C35 is the most distinctive residue of this site: it closes a C-R-K-C motif, the cysteine pair typical of thioredoxin-like folds. The target is a thioredoxin-like fold domain-containing protein from the Terrabacteria group. C35 lies on a helix that also presents Q36, E39, A40, T43, R44, A47 and E48, so the surface mixes small residues with both charges. Beside it lie the loop G50 to I55 and the strand residues I27 and H57.

Target sequence: MGLFGKKKETIQVGMSAPEVSDARVKILGPGCRKCQALEASVTRALAEMGSAEPIEHVTDYAQIAAYSVMSTPALVIDGAVVSSGTVLDVEEVKTLLRQKLQAPK

The binder is a nanobody, which grips mainly with three loops, CDR1 to CDR3. Residues are numbered sequentially along each chain shown.

Starting binder, the first baseline: QVQLVESGGGSVQAGGSLRLSCAASGQLSNFLILGWFRQAPGKEREGVAALFFDDDSTYYADSVKGRFTVSLDNAKNTVYLQMNSLKPEDTALYYCAAKPPTFGRRRGGGNYDYWGQGTQVTVSA

Here is the predicted structure of the unmutated complex.
């Protein structure tokens, strides 16, 4: 139960990372250099789209295994694995985010 | 913990200018991004500008590009949002928010962990 979020997590209506089971954007991986690079790309992409959408980092091997990814880091948007084993650049991430997060097509 | 405090909001006629300030209690250089967001009544919160601390680059939403400018005063640990040529549709509650890096630590939370209380900007026709 990692309800770790204390106080200042008023960014979203949701809880902080330990209990953030509903984040639409997730990065799967143990925090390696590639994981950090992917986070940087996703962070910049969201900012360039004017979005405060949170990123959930899934580092627990059992939880990662549930996504059946071939390798890490992996990017998950709205429950779908859209990339694994690679570090997407900012424009690639923006394209995926527009396709998956935008309500109307 | 870091606190962000916005100031500089107010009422202005269309075509006017305002400068918002976001003062931080901690080192701004410890963040990845400082973003400016706004929320008008009945609308979702939207990002309008951002400063990326790794390369000092900036981002602006299309609706404000050319009218709004972000700048940093390191000595005052403050980020400014200069808003020129204001329009009634710029009326909103404006927030600054900061995103720390998350990897390399035990755990990160969401992206923008630190938010100011907001400052109201009202632009009359």
């Amino acid at each position: 139960m990692g309800l770790f979020g204390k106080k200042k997590e008023t960014i979203q209506v949701g809880m902080s990372a330990p209990e953030v089971s509903d984040a639409r954007v997730k990065i799967l991986g143990p925090g390696c250099r590639k994981c950090q690079a992917l986070e940087a790309s996703v962070t910049r992409a969201l900012a360039e789209m004017g979005s405060a959408e949170p990123i959930e980092h899934v580092t627990d091997y059992a939880q990662i295994a549930a996504y059946s990814v071939m390798s890490t880091p992996a990017l998950v948007i709205d429950g779908a694995v859209v990339s694994s084993g690679t570090v997407l650049d900012v424009e690639e991430v923006k394209t995926l985010l527009r396709q998956k997060l935008q309500a109307p097509k | 913990q870091v606190q962000l405090v916005e100031s500089g909001g107010g009422s202005v006629q269309a075509g006017g200018s305002l400068r918002l300030s976001c003062a931080a209690s901690g080192q701004l250089s410890n963040f990845l991004i400082l973003g400016w967001f706004r929320q008008a009544p009945g609308k979702e919160r939207e990002g309008v500008a951002a400063l990326f601390f790794d390369d000092d680059s900036t981002y602006y939403a299309d609706s404000v590009k050319g009218r709004f400018t972000v700048s940093l005063d390191n000595a005052k640990n403050t980020v400014y949002l200069q808003m020129n040529s204001l329009k009634p549709e710029d009326t909103a509650l404006y927030y600054c928010a900061a995103k720390p890096p998350t990897f390399g630590r035990r755990r990160g939370g969401g992206n923008y962990d630190y938010w100011g209380q907001g400052t109201q900007v009202t632009v009359s026709a």

The structures are models, and every verdict on binding below is a prediction computed from them, not a measurement.

Explain what F103M/D113N, a pair of CDR3 mutations, does to the binding of the binder.

It is predicted to impair binding, so the baseline stays. In the baseline, F103 lies against the target's G31, C35, Q36, E39 and H57, and its backbone hydrogen-bonds to E39; D113 has no steady contact. The mutant's model settles on no reliable pose. Methionine is greasy but lacks the flat aromatic ring, which may matter here, though the pair leaves the blame unassigned.

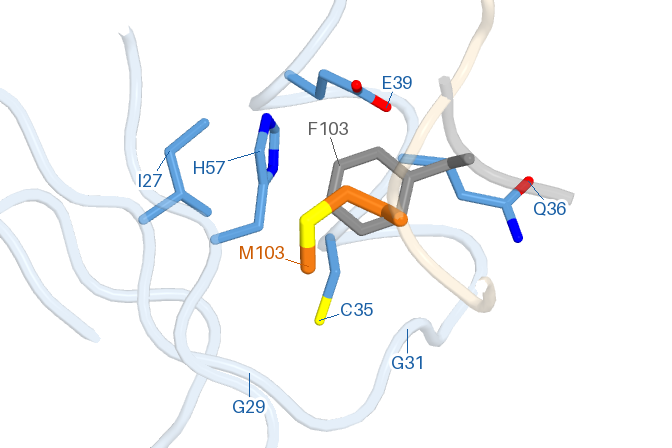
Close-up of F103M, with the old side chain in gray, the new one in orange and target residues in blue, among them C35, Q36, E39 and H57. Throughout, dashed lines are the polar contacts of just the one model drawn; some don't hold up in repeat predictions, and the text doesn't count them.

Would the P100G mutant, altered early in CDR3, be preferred over the baseline for engaging the target?

No, the baseline is predicted to bind far better and is kept. P100 has no steady contact with the target, and the mutant yields no trustworthy pose. A likely reason is indirect: proline is rigid and glycine flexible, so the loop may lose its shape.

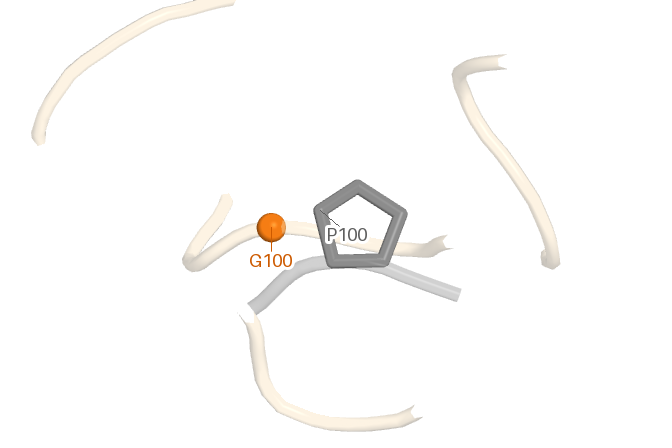
Close-up of P100G, with no target residue near enough to be drawn.

Following G109F/D113N, both in CDR3, how does the mutant compare with the baseline in its binding to the target?

It is predicted to bind worse, and the baseline stands. G109 only grazes the target's I55, and D113 has no steady contact. The mutant's placement is uncertain. Phenylalanine is far bulkier than glycine and may not fit, but the two mutations are not separated.

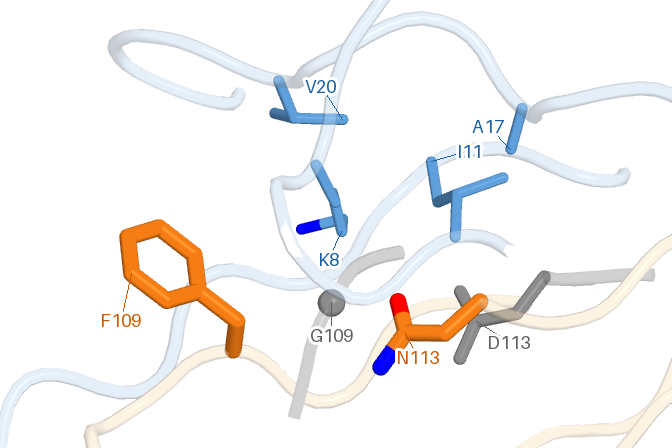
Close-up of G109F/D113N, with K8, I11, A17 and V20 of the target drawn.

Explain what F52I, in CDR2, does to the binding of the binder.

It is predicted to impair binding severely, so F52 remains. In the baseline F52 packs against R44 and A47 on the target's helix. The mutant gives no dependable pose. Isoleucine is also hydrophobic, which suggests that the size or aromaticity of phenylalanine is what counts.

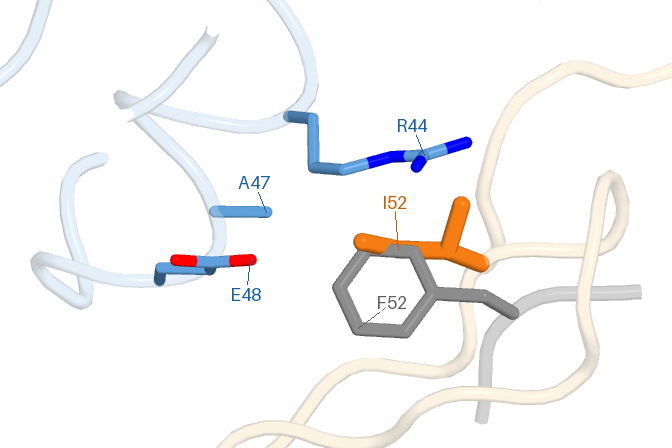
Close-up of F52I, with R44, A47 and E48 of the target drawn.

Would the Y59L mutant, also altered in CDR2, be preferred over the baseline for engaging the target?

No, the baseline is predicted to bind far better and is carried on. Y59 packs on the target's A47 and E48, and its side chain hydrogen-bonds to the backbone of E48. Leucine cannot make that hydrogen bond, a probable part of the loss, though no confident model shows what replaces it.

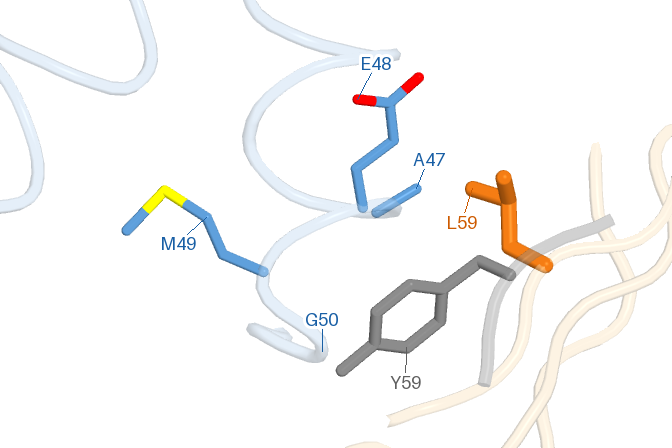
Close-up of Y59L, with A47, E48, M49 and G50 of the target drawn.

Following I33V/T102G, one mutation in CDR1 and one in CDR3, how does the mutant compare with the baseline in its binding to the target?

It is predicted to bind better, and it becomes the new baseline. I33 packs on the target's T43, while V33 merely skims it. T102 hydrogen-bonds to E39 and H57 and packs on H57; G102 keeps only a hydrogen bond from its backbone to E39. The binder shifts, and K99 gains a salt bridge with E39. That pairing of opposite charges may compensate for the lost contacts, but the credit cannot be split between the two mutations.

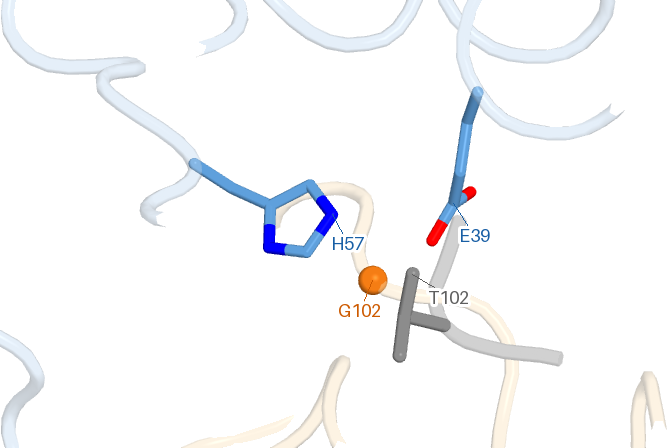
Close-up of T102G, with E39 and H57 of the target drawn.

Explain what F103L/N111A, both in CDR3, does to the binding of the binder.

It is predicted to impair binding badly, so the baseline holds. There, F103 packs on the target's G31 and Q36, while N111 packs on P54 and I55 and its side chain hydrogen-bonds to the backbone of I55. The mutant has no reliable pose. Leucine lacks the ring and alanine lacks the polar group, so either loss could contribute.

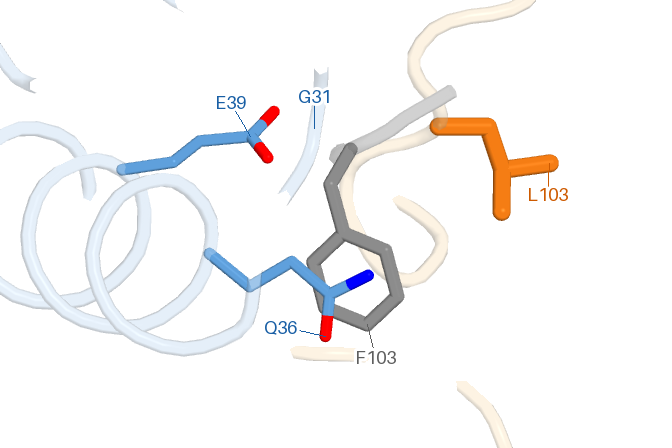
Close-up of F103L, with G31, Q36 and E39 of the target drawn.

Would the N111M mutant be preferred over the baseline for engaging the target?

No, the baseline is predicted to bind better and keeps its asparagine. M111 actually touches more of the target, packing on T43, L46, A47, A52 and P54 as the binder shifts. What disappears is the hydrogen bond to the backbone of I55, which methionine cannot make. Extra greasy contact apparently does not repay that loss.

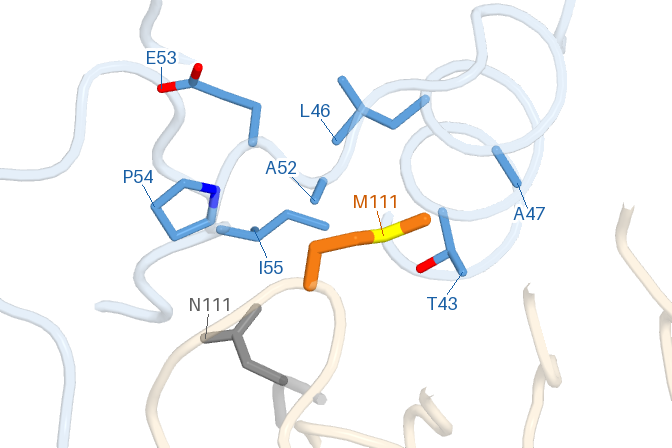
Close-up of N111M, with T43, L46, A47, A52, E53, P54 and I55 of the target drawn.

Following L32E, in CDR1, how does the mutant compare with the baseline in its binding to the target?

It is predicted to bind better, and E32 joins the baseline. L32 packs on the target's T43, and E32 still does. The new side chain also brings a negative charge close to E39, which is negative too and would ordinarily count against it. The contacts do not explain the gain.

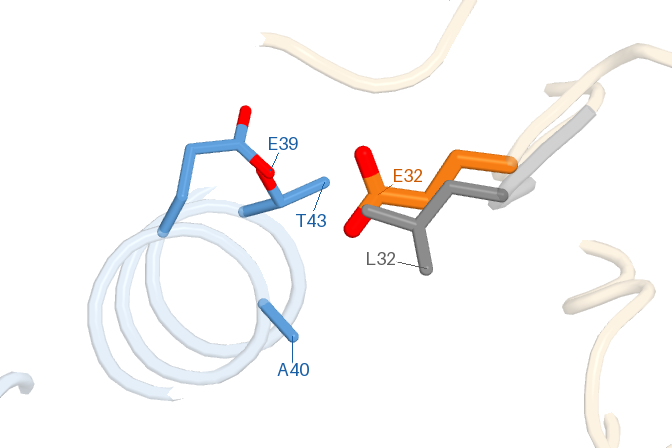
Close-up of L32E, with E39, A40 and T43 of the target drawn.

Explain what D54K, in CDR2, does to the binding of the binder.

It is predicted to impair binding, so D54 stays. In the baseline D54 forms a salt bridge with the target's R44; K54 has no steady contact. The binder shifts: F103 now packs on G29 and the backbone of G104 hydrogen-bonds to H57, but N111 loses its bond to I55. The simplest reading is charge: lysine and arginine repel.

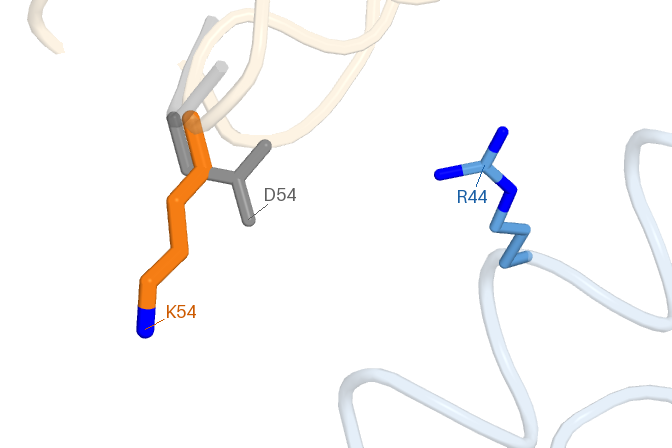
Close-up of D54K, with R44 of the target drawn.

Would the F52I/G102S mutant, combining CDR2 and CDR3 mutations, be preferred over the baseline for engaging the target?

No, the baseline is predicted to bind far better and is retained. F52 packs on the target's R44 and A47, and G102 brushes E39 and H57; the mutant offers no dependable pose. F52I alone was just as damaging in the starting binder, so the lost aromatic ring probably contributes. The share due to G102S is unknown.

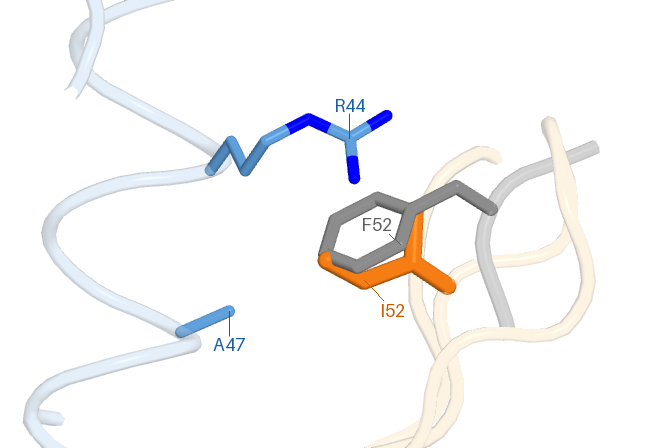
Close-up of F52I, with R44 and A47 of the target drawn.

Following Y59H, in CDR2, how does the mutant compare with the baseline in its binding to the target?

It is predicted to bind better, and H59 enters the baseline. Y59 packs on the target's A47 and E48 and hydrogen-bonds to the backbone of E48. H59 keeps the hydrogen bond and the packing on E48 but gives up A47. Histidine is, like tyrosine, both aromatic and polar, which plausibly explains why it is accepted where leucine is not; why it should be better is less clear.

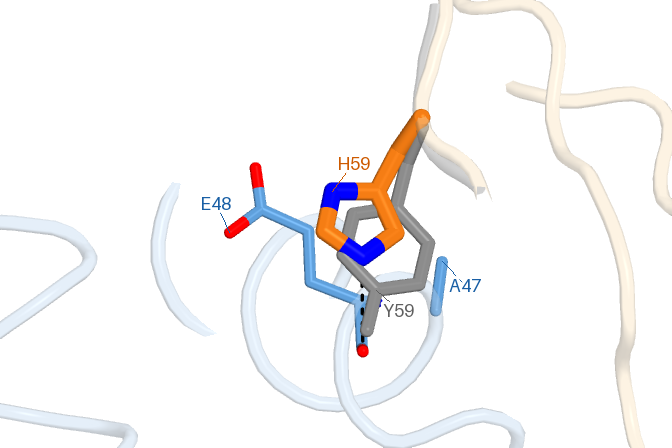
Close-up of Y59H, the old binder laid onto the new pose, with A47 and E48 of the target drawn.

Explain what P101Y/G109S, both in CDR3, does to the binding of the binder.

It is predicted to impair binding, so the baseline is unchanged. P101 grazes the target's E39, and Y101 has no steady contact; G109 skims H57, and S109 skims I55, E56 and H57. As the binder shifts, G110 gains a backbone hydrogen bond with the backbone of I55. Against that, G102 loses its bond to E39, F103 its packing on T59 and N111 its bond to I55. Those losses may outweigh the gain, but neither mutation can be singled out.

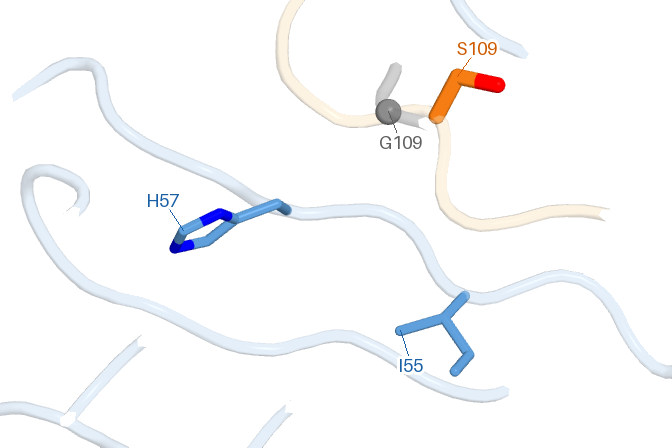
Close-up of G109S, with I55 and H57 of the target drawn.

Would the P100G mutant, now built on the current baseline, be preferred over that baseline for engaging the target?

No, the baseline is predicted to bind better, and P100 is kept. Neither P100 nor G100 touches the target steadily. The binder shifts, though, and two neighbors lose hydrogen bonds: K99 to T43, and the backbone of G102 to E39. This fits the idea that the stiff proline helps hold the loop in shape.

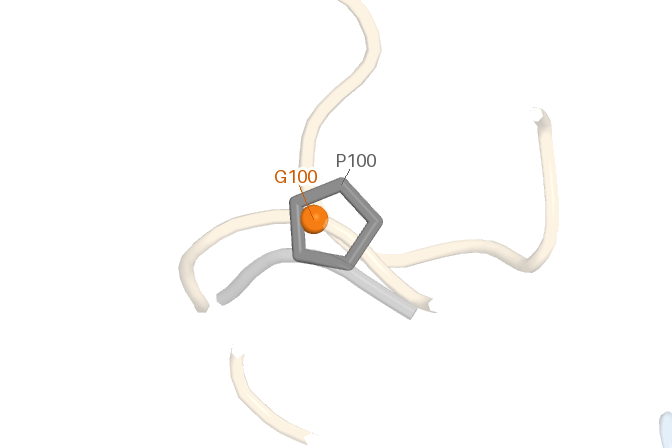
Close-up of P100G in the later baseline, with no target residue near enough to be drawn.

Following F52D/N111V, in CDR2 and CDR3, how does the mutant compare with the baseline in its binding to the target?

It is predicted to bind far worse, so both original residues stay. F52 packs on the target's R44 and A47; N111 packs on P54 and hydrogen-bonds to the backbone of I55. The mutant has no confident pose. Aspartate could in principle attract R44, but it gives up the ring, and valine cannot make asparagine's hydrogen bond. Either change may be at fault.

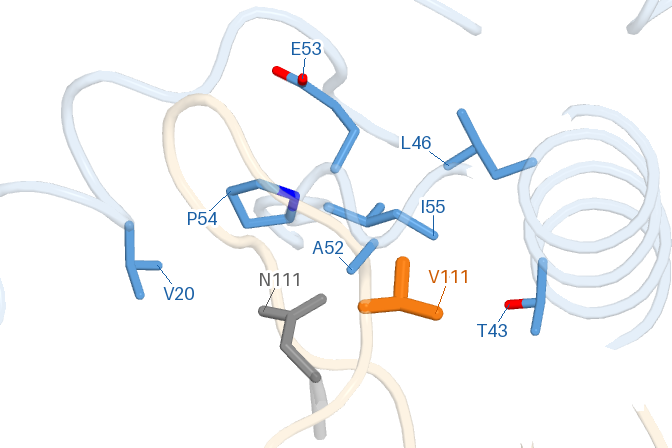
Close-up of N111V, the mutant laid onto the earlier pose, with T43, L46, A52, E53, P54 and I55 among the target residues drawn.

Explain what G108S, in CDR3, does to the binding of the binder.

It is predicted to leave binding about unchanged, and the baseline is not replaced. Neither G108 nor S108 has a steady contact with the target, although the binder shifts somewhat. A small polar side chain that meets nothing gives little reason for a change.

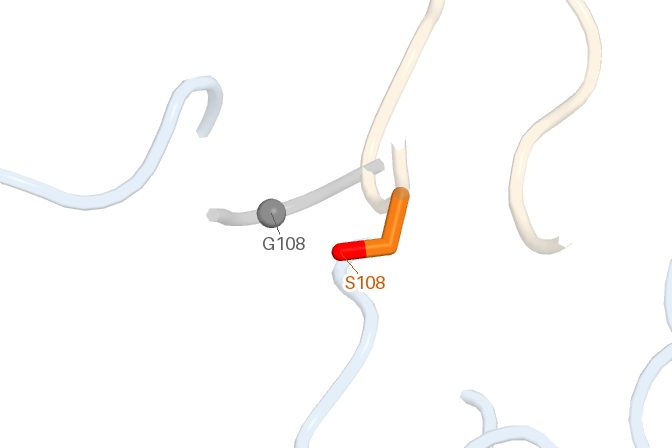
Close-up of G108S, the old binder laid onto the new pose, with no target residue near enough to be drawn.

Which binder comes out best overall? The one carrying L32E, I33V, Y59H and T102G, predicted to bind far better than the starting binder.

Best binder: QVQLVESGGGSVQAGGSLRLSCAASGQLSNFEVLGWFRQAPGKEREGVAALFFDDDSTHYADSVKGRFTVSLDNAKNTVYLQMNSLKPEDTALYYCAAKPPGFGRRRGGGNYDYWGQGTQVTVSA

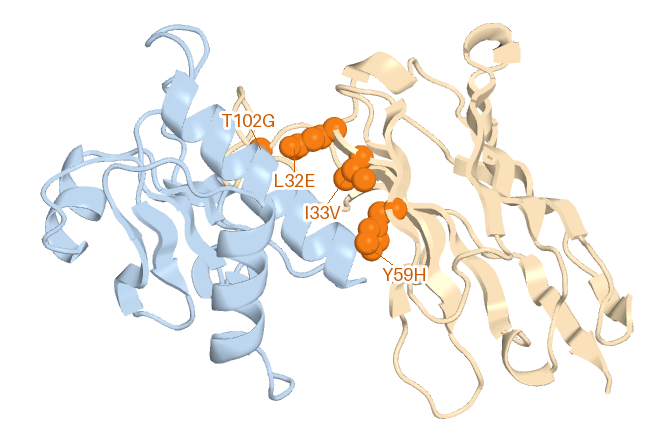
The whole complex, with the target in pale blue, the binder in pale orange and the side chains that differ from the start as orange spheres.

What, then, does this target want from a binder? Around R44, the predictions favor negative charge: D54 and D55 both form salt bridges with it, S57 adds a hydrogen bond, and a lysine at 54 is disfavored. Position 52 favors phenylalanine against R44 and A47; isoleucine fails even alone, and aspartate fails alongside N111V. Position 59 favors a side chain both aromatic and polar beside E48, with histidine ahead of tyrosine and leucine poor.

In CDR3, N111 looks valuable for its hydrogen bond to the backbone of I55. Methionine fails there alone, and alanine and valine fail in company. F103 fills the area around C35, Q36, E39 and H57; methionine and leucine both do poorly in its place, though only in pairs. K99 offers E39 a positive charge. Glycine at 102 arrives together with V33, so its own merit is unproven. P100 is worth keeping although it touches nothing, while 108 tolerates serine. Changes at 109 accompany worse predictions, but never alone.

At position 32, glutamate is favored despite E39 nearby, a result to use without claiming to understand it. Overall, the predictions favor acids facing R44, aromatic rings at 52 and 103, and asparagine at 111, and they advise against trading these for merely greasy side chains or loosening the loop at P100.